# Antibody Fv variants against a helix-hairpin-helix protein from Actinomycetes

Target, helix-hairpin-helix protein: MGTTGLAGPAPSRLTQRTGTDRTELPDRLGKPALRALAQAGISDLDAVAGHSRTELSALHGVGPRAIGILAELLAADGRDFRS

Starting Fv, VH then VL: VH: QVQLVQSGAEVKKPGSSVKVSCKASGGTFELSAIIWVRQAPGQGLEWMGRIGLFTLRTNYAQKFQGRVTITADKSTTTAYMELSSLRSEDTAVYYCARFVYRGGANAFEDWGQGTLVTVSS VL: DIQMTQSPSTLSASVGDRVTITCRASQSVDLLLAWYQQKPGKAPKLLIYKSDILQSGVPSRFSGSGSGTEFTLTISSLQPDDFATYYCQQDQQEPFTFGQGTKLEIK

Predicted starting complex, target first:
């Protein structure tokens, strides 16, 4: 991935350098939660918003603490889990 | 306790731009958001927009879409609001506030001191 | 946008009175309603969030109630420090709109 997307007329440095389309998940979630989410194909907050709280809670390694952090991140983005 | 310190008052001419800063200290910056609210003299509170501090994504009230830009710098824990094409109606006190998601609700418990922006011809 | 309407616009009361301020939303906001106090020249101060949860450090004479579209803020025994302007705000959906305010004045 690296810098290969830099070449085109893609989103300017103005917007994409301060906010990425794929916002990685914070280390604060802990390794078990990050691994479980990654194994389910959930690598950023946009993907998290595509799932319900129940679906994510069912993943082994995603406990109440991790769900709470994801809820905070979604709320800060003006979003919620899928209903 | 979280403290939000805003930049000082400004006097601007119509057609110009203003950029107000909001420096946060204390608390966890990354998991929250900064909102911007303004209050014209003798009037109520008007929500302008929000920036999520982890994603740096924004949402603006439609009234300000195209004129407002909200940004943040994680390294200095500072948010910025820039309003362009100023008019006399933009004379107001501009506040930043930090919210915390608590019990399924957004709580706006920390507010900056406010920044008076006066637009005079 | 969700419109928030407060009543009354101005309320005159004496120290010791019980006062009630109402807030109506143009559509349901469930429990996602906050109340703020603002004094002249000062930033708003959060009193209550999620309809009835008292913010830390706020005196227990303040209380909130309501759900859906109708909400109330009650001050059980008015103190001199309570003369201010009060705003409701919904946080169900952005823009997180405010009521127009209720000015509480000394009678």
């Amino acid at each position: 991935m690296g810098t290969t997307g830099l070449a085109g007329p893609a989103p300017s440095r103005l917007t994409q350098r301060t906010g990425t389309d794929r916002t990685e998940l914070p280390d604060r979630l802990g390794k078990p939660a990050l691994r479980a989410l990654a194994q389910a194909g959930i690598s950023d907050l946009d993907a998290v918003a595509g799932h319900s709280r129940t679906e994510l809670s069912a993943l082994h390694g995603v406990g109440p603490r991790a769900i709470g952090i994801l809820a905070e991140l979604l709320a800060a983005d003006g979003r919620d889990f899928r209903s | 306790q979280v403290q939000l310190v805003q930049s000082g008052a400004e006097v601007k001419k119509p057609g110009s731009s203003v950029k107000v800063s909001c420096k946060a200290s204390g608390g966890t910056f990354e998991l929250s958001a900064i909102i911007w609210v303004r209050q014209a003299p003798g009037q109520g509170l008007e929500w302008m927009g929000r920036i999520g501090l982890f994603t740096l994504r924004t949402n603006y009230a439609q009234k300000f879409q195209g004129r407002v830009t909200i940004t943040a710098d994680k390294s200095t824990t500072t948010a910025y609001m820039e309003l362009s094409s100023l008019r006399s109606e933009d004379t107001a006190v501009y506040y930043c506030a930090r919210f915390v998601y608590r019990g399924g609700a957004n709580a706006f418990e920390d507010w900056g001191q406010g920044t008076l922006v006066t637009v005079s011809s | 946008d969700i419109q928030m309407t407060q009543s009354p616009s101005t309320l005159s009361a004496s120290v010791g009175d019980r006062v009630t301020i109402t807030c109506r939303a143009s559509q349901s906001v469930d429990l996602l309603l906050a109340w703020y106090q603002q004094k002249p020249g000062k930033a708003p101060k959060l009193l209550i969030y999620k309809s009835d949860i008292l913010q830390s450090g706020v005196p227990s004479r303040f209380s909130g109630s309501g759900s859906g579209t109708e909400f109330t803020l009650t001050i059980s025994s008015l103190q001199p420090d309570d003369f201010a302007t009060y705003y409701c705000q919904q946080d169900q959906q952005e823009p997180f709109t405010f009521g127009q305010g209720t000015k509480l004045e000394i009678k």

Numbering runs sequentially along each chain as shown. Binder residues carry VH or VL; the rest belong to the target. Structures and outcomes alike were computed: a model's view of the interface, not an assay, decided how each variant was judged, and real binding is unknown.

The site combined a greasy patch with charge. In the starting model, VH Phe54 lay against Thr23, Glu24, Leu25, Pro26 and Leu73, and VH Leu31 touched Arg28 and Leu73. VH Phe99 and Tyr101 covered the helix around Ala71, Glu72, Ala75 and Ala76, with VH Ala33 also on Ala76. VH Arg50, Thr55 and Arg57 gathered at Asp77, and Arg57 also paired with Asp46, although Arg79 was close by. The starting design was the first current lead.

## 1. VH Arg50 to His

This variant carried a single mutation, VH Arg50 to His. With it, the complex was predicted to be less stable, so the lead stayed. Arg50, in CDR-H2, had packed on Asp77 and hydrogen-bonded to its backbone. His50 bonded to the backbone of Ala76 instead, and the pose shifted. VH Asn59 gained a bond to the backbone of Asp77, but VH Arg57 lost its salt bridges with Asp46 and Asp77 and moved onto Arg79. Losing those ionic pairs probably cost more than the new bond returned.

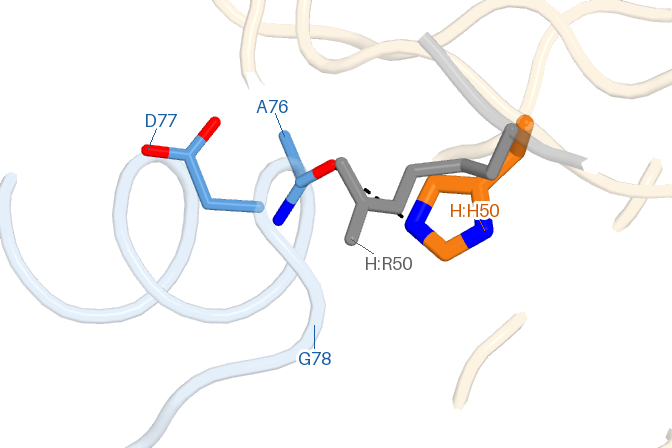
VH Arg50 to His near Ala76, Asp77 and Gly78, with the old side chain in gray, the new one in orange and target residues in blue. In every panel, a dashed line is a polar contact in that particular model; some don't hold up in repeat predictions, and the text doesn't count them.

## 2. VH Gly103 to Leu

The mutation was VH Gly103 to Leu, in CDR-H3. With it adopted, the target was predicted to be held more tightly, and this variant became the current lead. Neither Gly103 nor Leu103 made a steady contact with the target, so the contacts do not explain the gain.

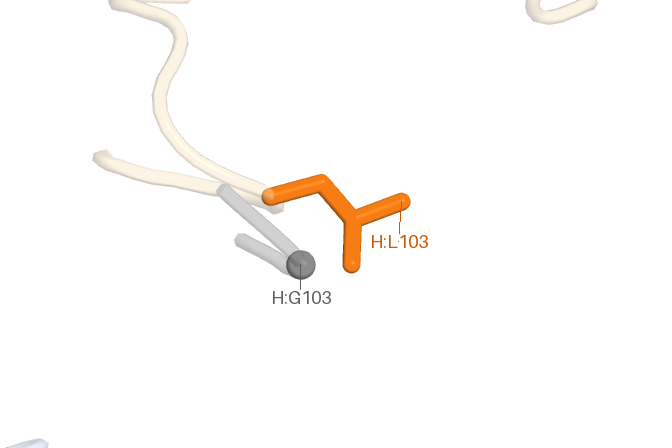
VH Gly103 to Leu, with no target residue close enough to be drawn.

## 3. VH Phe54 to Leu, Arg57 to Ser, Thr58 to Val; VL Glu94 to Gly

Three CDR-H2 mutations, VH Phe54 to Leu, Arg57 to Ser and Thr58 to Val, were joined by VL Glu94 to Gly. Together they left a much weaker predicted binder, and the lead was kept. Phe54 had covered Glu24, Leu25, Pro26 and Leu73, while Arg57 had paired with Asp46 and Asp77. Thr58 had no steady contact, and VL Glu94 only grazed Gly78. The variant's placement was too uncertain for new contacts to be read. Serine has no charge to offer the two aspartates, a likely part of the loss, though the mutations were not separated.

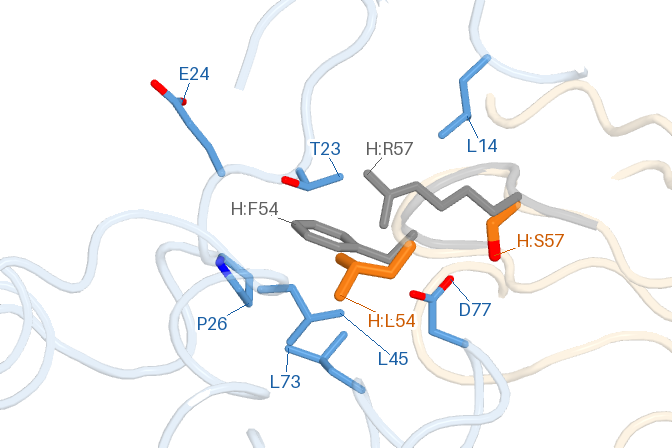
VH Phe54 to Leu and Arg57 to Ser, laid onto the earlier design's pose, near Leu14, Thr23, Glu24, Pro26, Leu45, Leu73 and Asp77.

## 4. VH Thr28 to Asp, Asn106 to His

The mutations were VH Thr28 to Asp in CDR-H1 and Asn106 to His in CDR-H3. Predicted affinity stood above that of the current lead, and the pair was carried forward. Thr28 had only brushed Arg28 of the target; Asp28 formed a salt bridge with it, opposite charges meeting. Position 106 touched Ala75 lightly before and after. The pose also shifted, so the salt bridge is a plausible source of the gain, not a proven one.

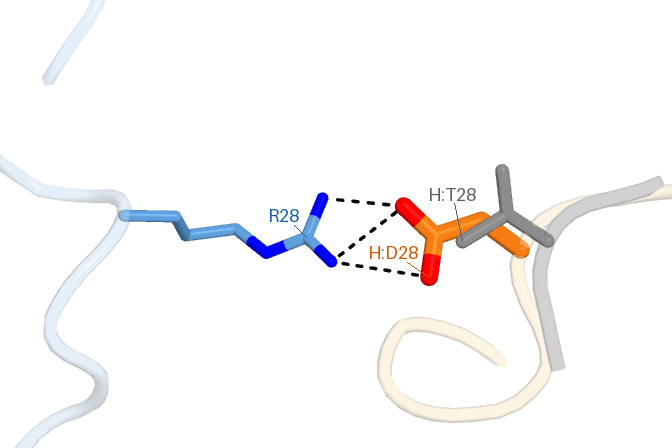
VH Thr28 to Asp beside Arg28, with the old binder laid onto the new pose.

## 5. VH Phe54 to Val, Thr55 to Leu, Arg57 to Phe, Tyr101 to Lys

This variant combined VH Phe54 to Val, Thr55 to Leu and Arg57 to Phe in CDR-H2 with Tyr101 to Lys in CDR-H3. The complex was predicted to be far less stable, and the lead stood. Phe54 had packed on Leu25, Pro26 and Leu73; Thr55 had hydrogen-bonded to Asp77; Arg57 had bridged Asp46 and Asp77 despite nearby Arg17 and Arg79; Tyr101 had covered Ala71, Glu72 and Ala75. No dependable new pose emerged. Phenylalanine cannot replace arginine's charge, which may have contributed, but four changes came at once.

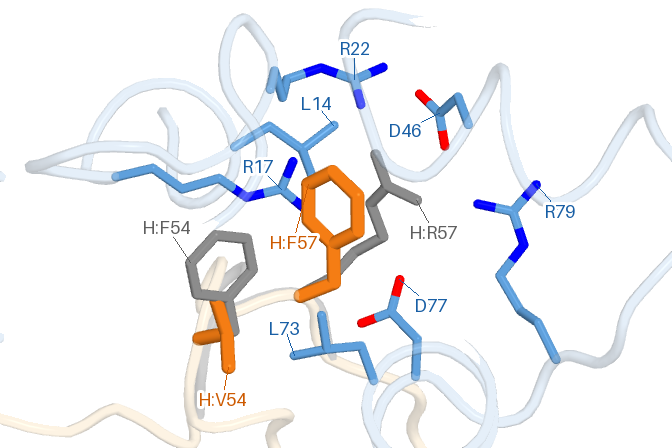
VH Arg57 to Phe and Phe54 to Val, laid onto the earlier design's pose, near Leu14, Arg17, Arg22, Asp46, Leu73, Asp77 and Arg79.

## 6. VH Gly52 to Ile, Arg57 to Val

Two CDR-H2 mutations were made, VH Gly52 to Ile and Arg57 to Val. The target was predicted to be held much more weakly, and the lead did not change. Gly52 had sat lightly against Ala76 and Asp77, while Arg57 had formed salt bridges with Asp46 and Asp77. The new arrangement could not be modelled with confidence. Valine, neutral and short, could not have kept those ionic pairs; whether the bulkier residue at 52 also hurt was not isolated.

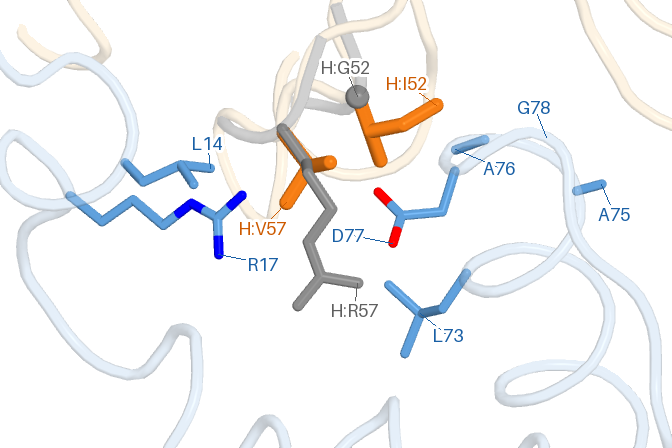
VH Arg57 to Val and Gly52 to Ile, laid onto the earlier design's pose, near Leu14, Arg17, Leu73, Ala75, Ala76, Asp77 and Gly78.

## 7. VH Ala33 to Pro, Arg57 to Leu, Thr58 to Phe, Phe99 to Lys

The mutations were VH Ala33 to Pro, Arg57 to Leu, Thr58 to Phe and Phe99 to Lys. They left a much weaker predicted binder, so none was kept. Ala33 had packed on Ala76, and Phe99 on Ala75 and Ala76; Arg57 had held Asp46 and Asp77; Thr58 had no steady contact. The prediction settled on no reliable placement. A charged lysine is a poor match for two alanines, one possible reason among several.

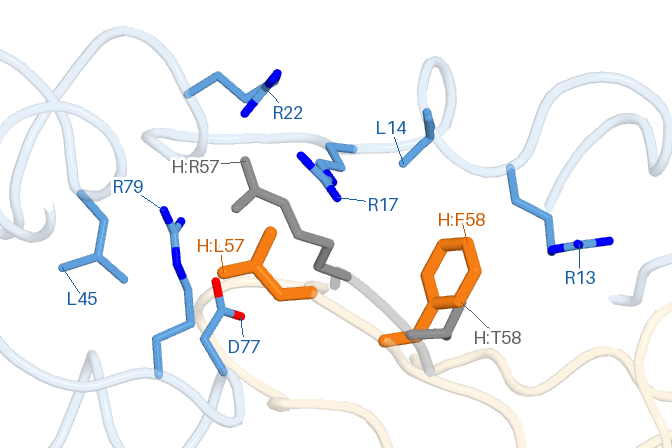
VH Arg57 to Leu and Thr58 to Phe, laid onto the earlier design's pose, near Arg13, Leu14, Arg17, Arg22, Leu45, Asp77 and Arg79.

## 8. VH Gly52 to Trp; VL Glu94 to His

VH Gly52 to Trp was paired with VL Glu94 to His. Predicted affinity stood far below that of the current lead, which remained in place. Both original residues had made only slight contact, Gly52 with Ala76 and Asp77, VL Glu94 with Gly78. The variant's pose was not trustworthy. Tryptophan's bulk probably did not fit where glycine had sat so close to the target, though the VL change is not excluded.

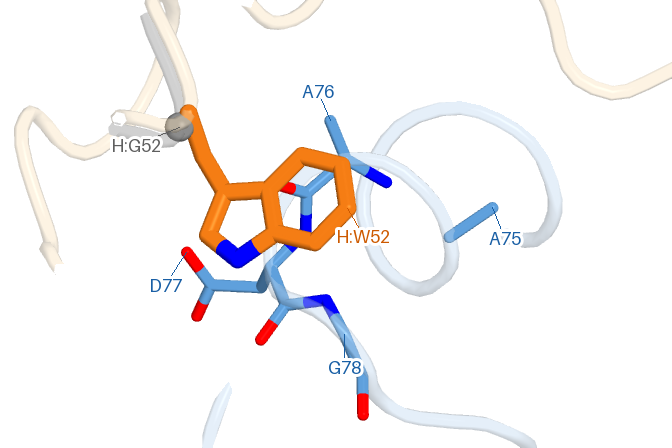
VH Gly52 to Trp, laid onto the earlier design's pose, near Ala75, Ala76, Asp77 and Gly78.

## 9. VH Leu56 to Tyr, His106 to Ile

The mutations were VH Leu56 to Tyr in CDR-H2 and His106 to Ile in CDR-H3. The complex was predicted to be about as stable as before, and the lead was retained. Position 56 had no steady contact with either residue. Ile106 packed on Ala75, which His106 had only skimmed, and after a shift in pose VH Leu31 also reached Pro26. These added nonpolar contacts brought no clear predicted benefit.

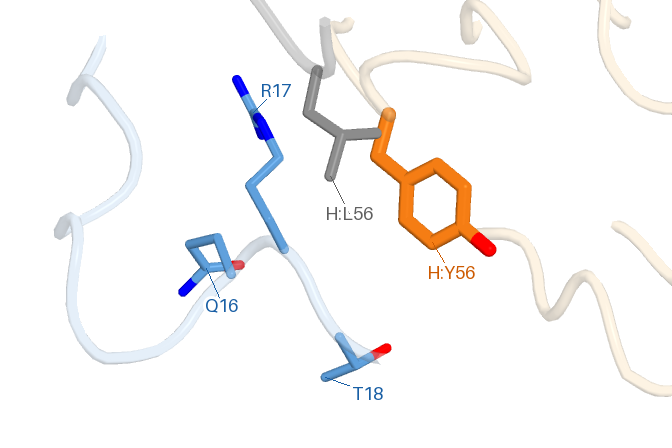
VH Leu56 to Tyr near Gln16, Arg17 and Thr18.

## 10. VH Phe54 to Met, Arg57 to Tyr

VH Phe54 to Met and Arg57 to Tyr were tried together. The target was predicted to be held much more weakly, and the lead stayed. Here new contacts could be read. Met54 kept Pro26 and Leu73 and added Leu45, but lost Leu25. Tyr57 packed on Arg17, Asp46 and Asp77 and hydrogen-bonded to Asp46. The pose shifted, and VH Asp28 packed on Arg28. A neutral tyrosine could not restore the two salt bridges, which probably mattered more than the contacts it made.

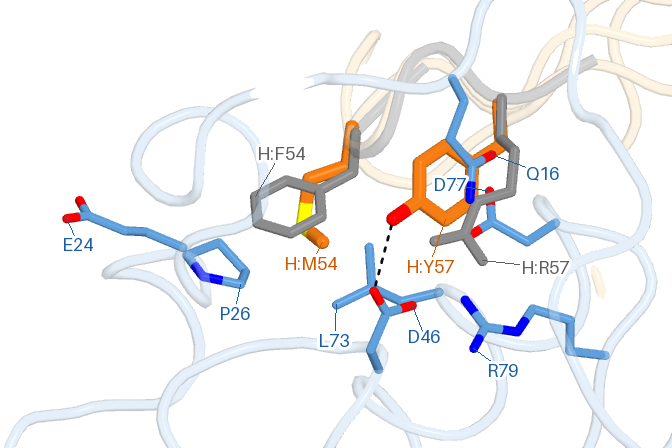
VH Arg57 to Tyr and Phe54 to Met, with the old binder laid onto the new pose, near Gln16, Glu24, Pro26, Asp46, Leu73, Asp77 and Arg79.

## 11. VH Ala33 to Asn, Phe54 to Trp, Thr55 to Ser, Leu56 to Asp

This variant joined VH Ala33 to Asn with Phe54 to Trp, Thr55 to Ser and Leu56 to Asp. It was predicted to be a much weaker binder, and the lead was unchanged. Ala33 had packed on Ala76, Phe54 on Leu25, Pro26 and Leu73, and Thr55 had bonded to Asp77; Leu56 had no steady contact. No pose was firm enough to interpret. Polar asparagine suits Ala76 less well than alanine does, but the contribution of each change is unknown.

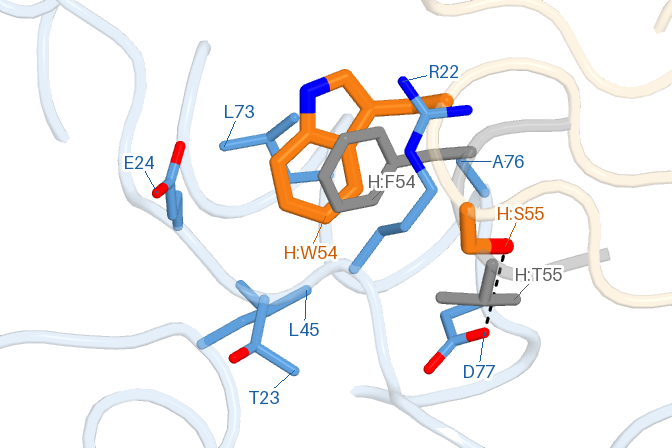
VH Phe54 to Trp and Thr55 to Ser near Arg22, Thr23, Glu24, Leu45, Leu73, Ala76 and Asp77.

## 12. VH Arg50 to Ser, Arg57 to Glu

Both CDR-H2 arginines changed, VH Arg50 to Ser and Arg57 to Glu. Predicted affinity stood far below that of the current lead, which was kept. Arg50 had bonded to the backbone of Asp77, and Arg57 had paired with Asp46 and Asp77. The replacement contacts could not be modelled reliably. Glutamate would bring negative charge towards two aspartates, a likely source of repulsion, though the loss of Arg50 may have contributed.

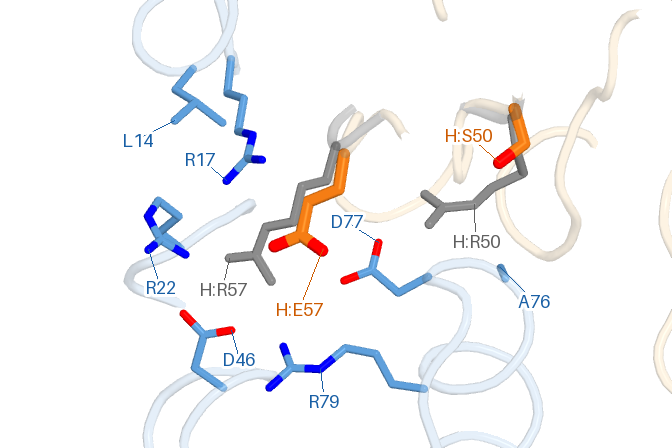
VH Arg57 to Glu and Arg50 to Ser, laid onto the earlier design's pose, near Leu14, Arg17, Arg22, Asp46, Ala76, Asp77 and Arg79.

## 13. VH Ser32 to Arg, His106 to Ala

The mutations were VH Ser32 to Arg in CDR-H1 and His106 to Ala in CDR-H3. The complex was predicted to be less stable, and the lead remained. Ser32 had barely met Ala76, whereas Arg32 formed a salt bridge with Glu72. Ala106 gave up the light touch on Ala75, and the pose shifted. The contacts do not explain why a new ionic pair came with a worse result.

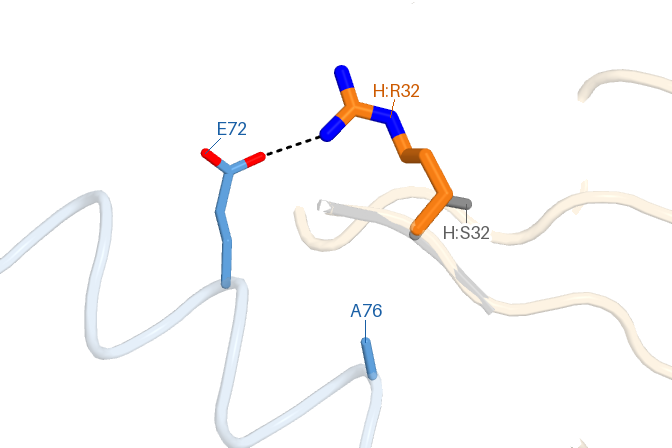
VH Ser32 to Arg near Glu72 and Ala76.

## 14. VH Thr55 to Ser, Phe99 to Met, Ala107 to Ile, Glu109 to Ala

VH Thr55 to Ser was combined with three CDR-H3 mutations, Phe99 to Met, Ala107 to Ile and Glu109 to Ala. The target was predicted to be held more tightly, and all four were carried forward. Ser55 kept the hydrogen bond to Asp77 without the packing, and Met99 touched Ala75 and Ala76 only lightly. Positions 107 and 109 had no steady contact. Elsewhere, VH Glu30 gained a salt bridge with Arg28, Leu31 packed on Glu72, and Arg50 also bonded to the backbone of Ala76, while Arg57 lost its salt bridge with Asp77. A second acidic partner for Arg28 may have helped; no single mutation can be credited.

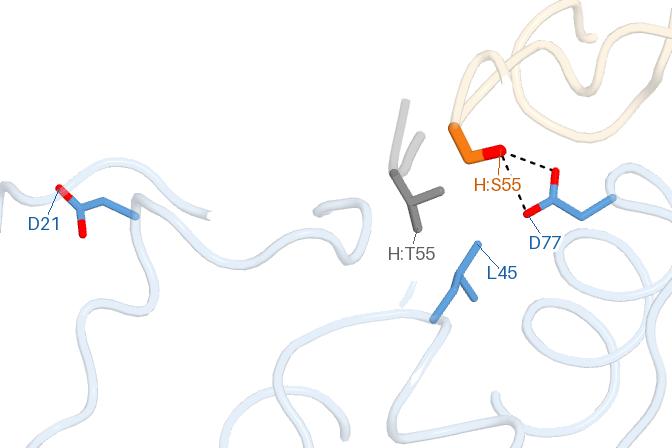
VH Thr55 to Ser near Asp21, Leu45 and Asp77.

## 15. VH Asp28 to His, Tyr101 to Trp

The mutations were VH Asp28 to His and Tyr101 to Trp. They left a weaker predicted binder, and the lead was not replaced. Asp28 had held Arg28 by a salt bridge; His28 made only a hydrogen bond. Trp101 kept Glu72 and Ala75 but lost Ala71, while VH His106 gained a bond to the backbone of Ala75. Giving up aspartate's negative charge opposite Arg28 is a likely cost, though the tryptophan may share the blame.

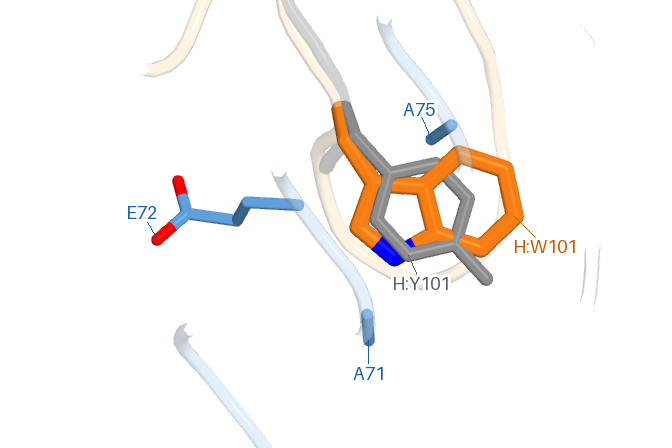
VH Tyr101 to Trp near Ala71, Glu72 and Ala75, with the old binder laid onto the new pose.

## The best design

The overall best was the variant from section 14. It carried VH Thr28 to Asp, Thr55 to Ser, Phe99 to Met, Gly103 to Leu, Asn106 to His, Ala107 to Ile and Glu109 to Ala, with VL unchanged. It was predicted to bind far better than the starting design, through a confidently modelled interface.

Final Fv, VH then VL: VH: QVQLVQSGAEVKKPGSSVKVSCKASGGDFELSAIIWVRQAPGQGLEWMGRIGLFSLRTNYAQKFQGRVTITADKSTTTAYMELSSLRSEDTAVYYCARMVYRLGAHIFADWGQGTLVTVSS VL: DIQMTQSPSTLSASVGDRVTITCRASQSVDLLLAWYQQKPGKAPKLLIYKSDILQSGVPSRFSGSGSGTEFTLTISSLQPDDFATYYCQQDQQEPFTFGQGTKLEIK

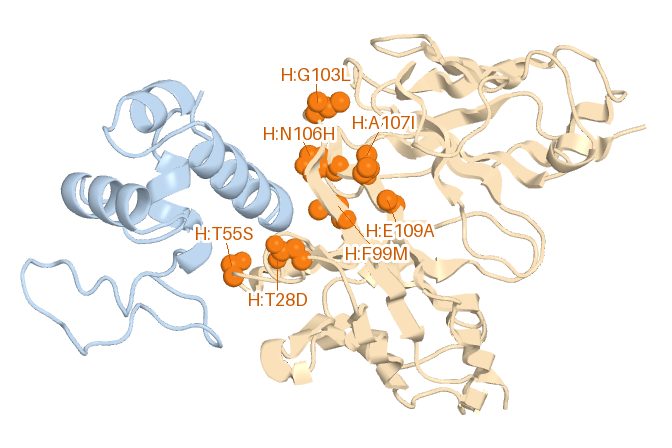
The whole final complex, with the target in pale blue, the binder in pale orange and the side chains that differ from the start as orange spheres.

## What this target wants from a binder

The predictions favored a VH-led interface built on matched charge around a greasy center. Arg28 wanted acid: VH Asp28 and Glu30 both paired with it in the best design. Asp46 and Asp77 wanted arginine at VH 57; every neutral or acidic substitute there came with a large predicted loss, though always alongside other mutations. VH Arg50 also looked worth keeping, since histidine alone was worse.

Leu25, Pro26 and Leu73 suited phenylalanine at VH 54. Leucine, valine, methionine and tryptophan all appeared in much weaker variants, never alone. VH Tyr101 served Ala71, Glu72 and Ala75, and small VH Ala33 suited Ala76, with the same caveat. Serine was acceptable at VH 55, where it kept the bond to Asp77, and methionine at VH 99 was compatible with the best result.

The predictions advised against bulk at VH Gly52 and against assuming that any added contact helps: a new salt bridge to Glu72 accompanied a loss. Leucine at VH 103 helped on its own without touching the target, so residues outside the contact surface deserve testing too.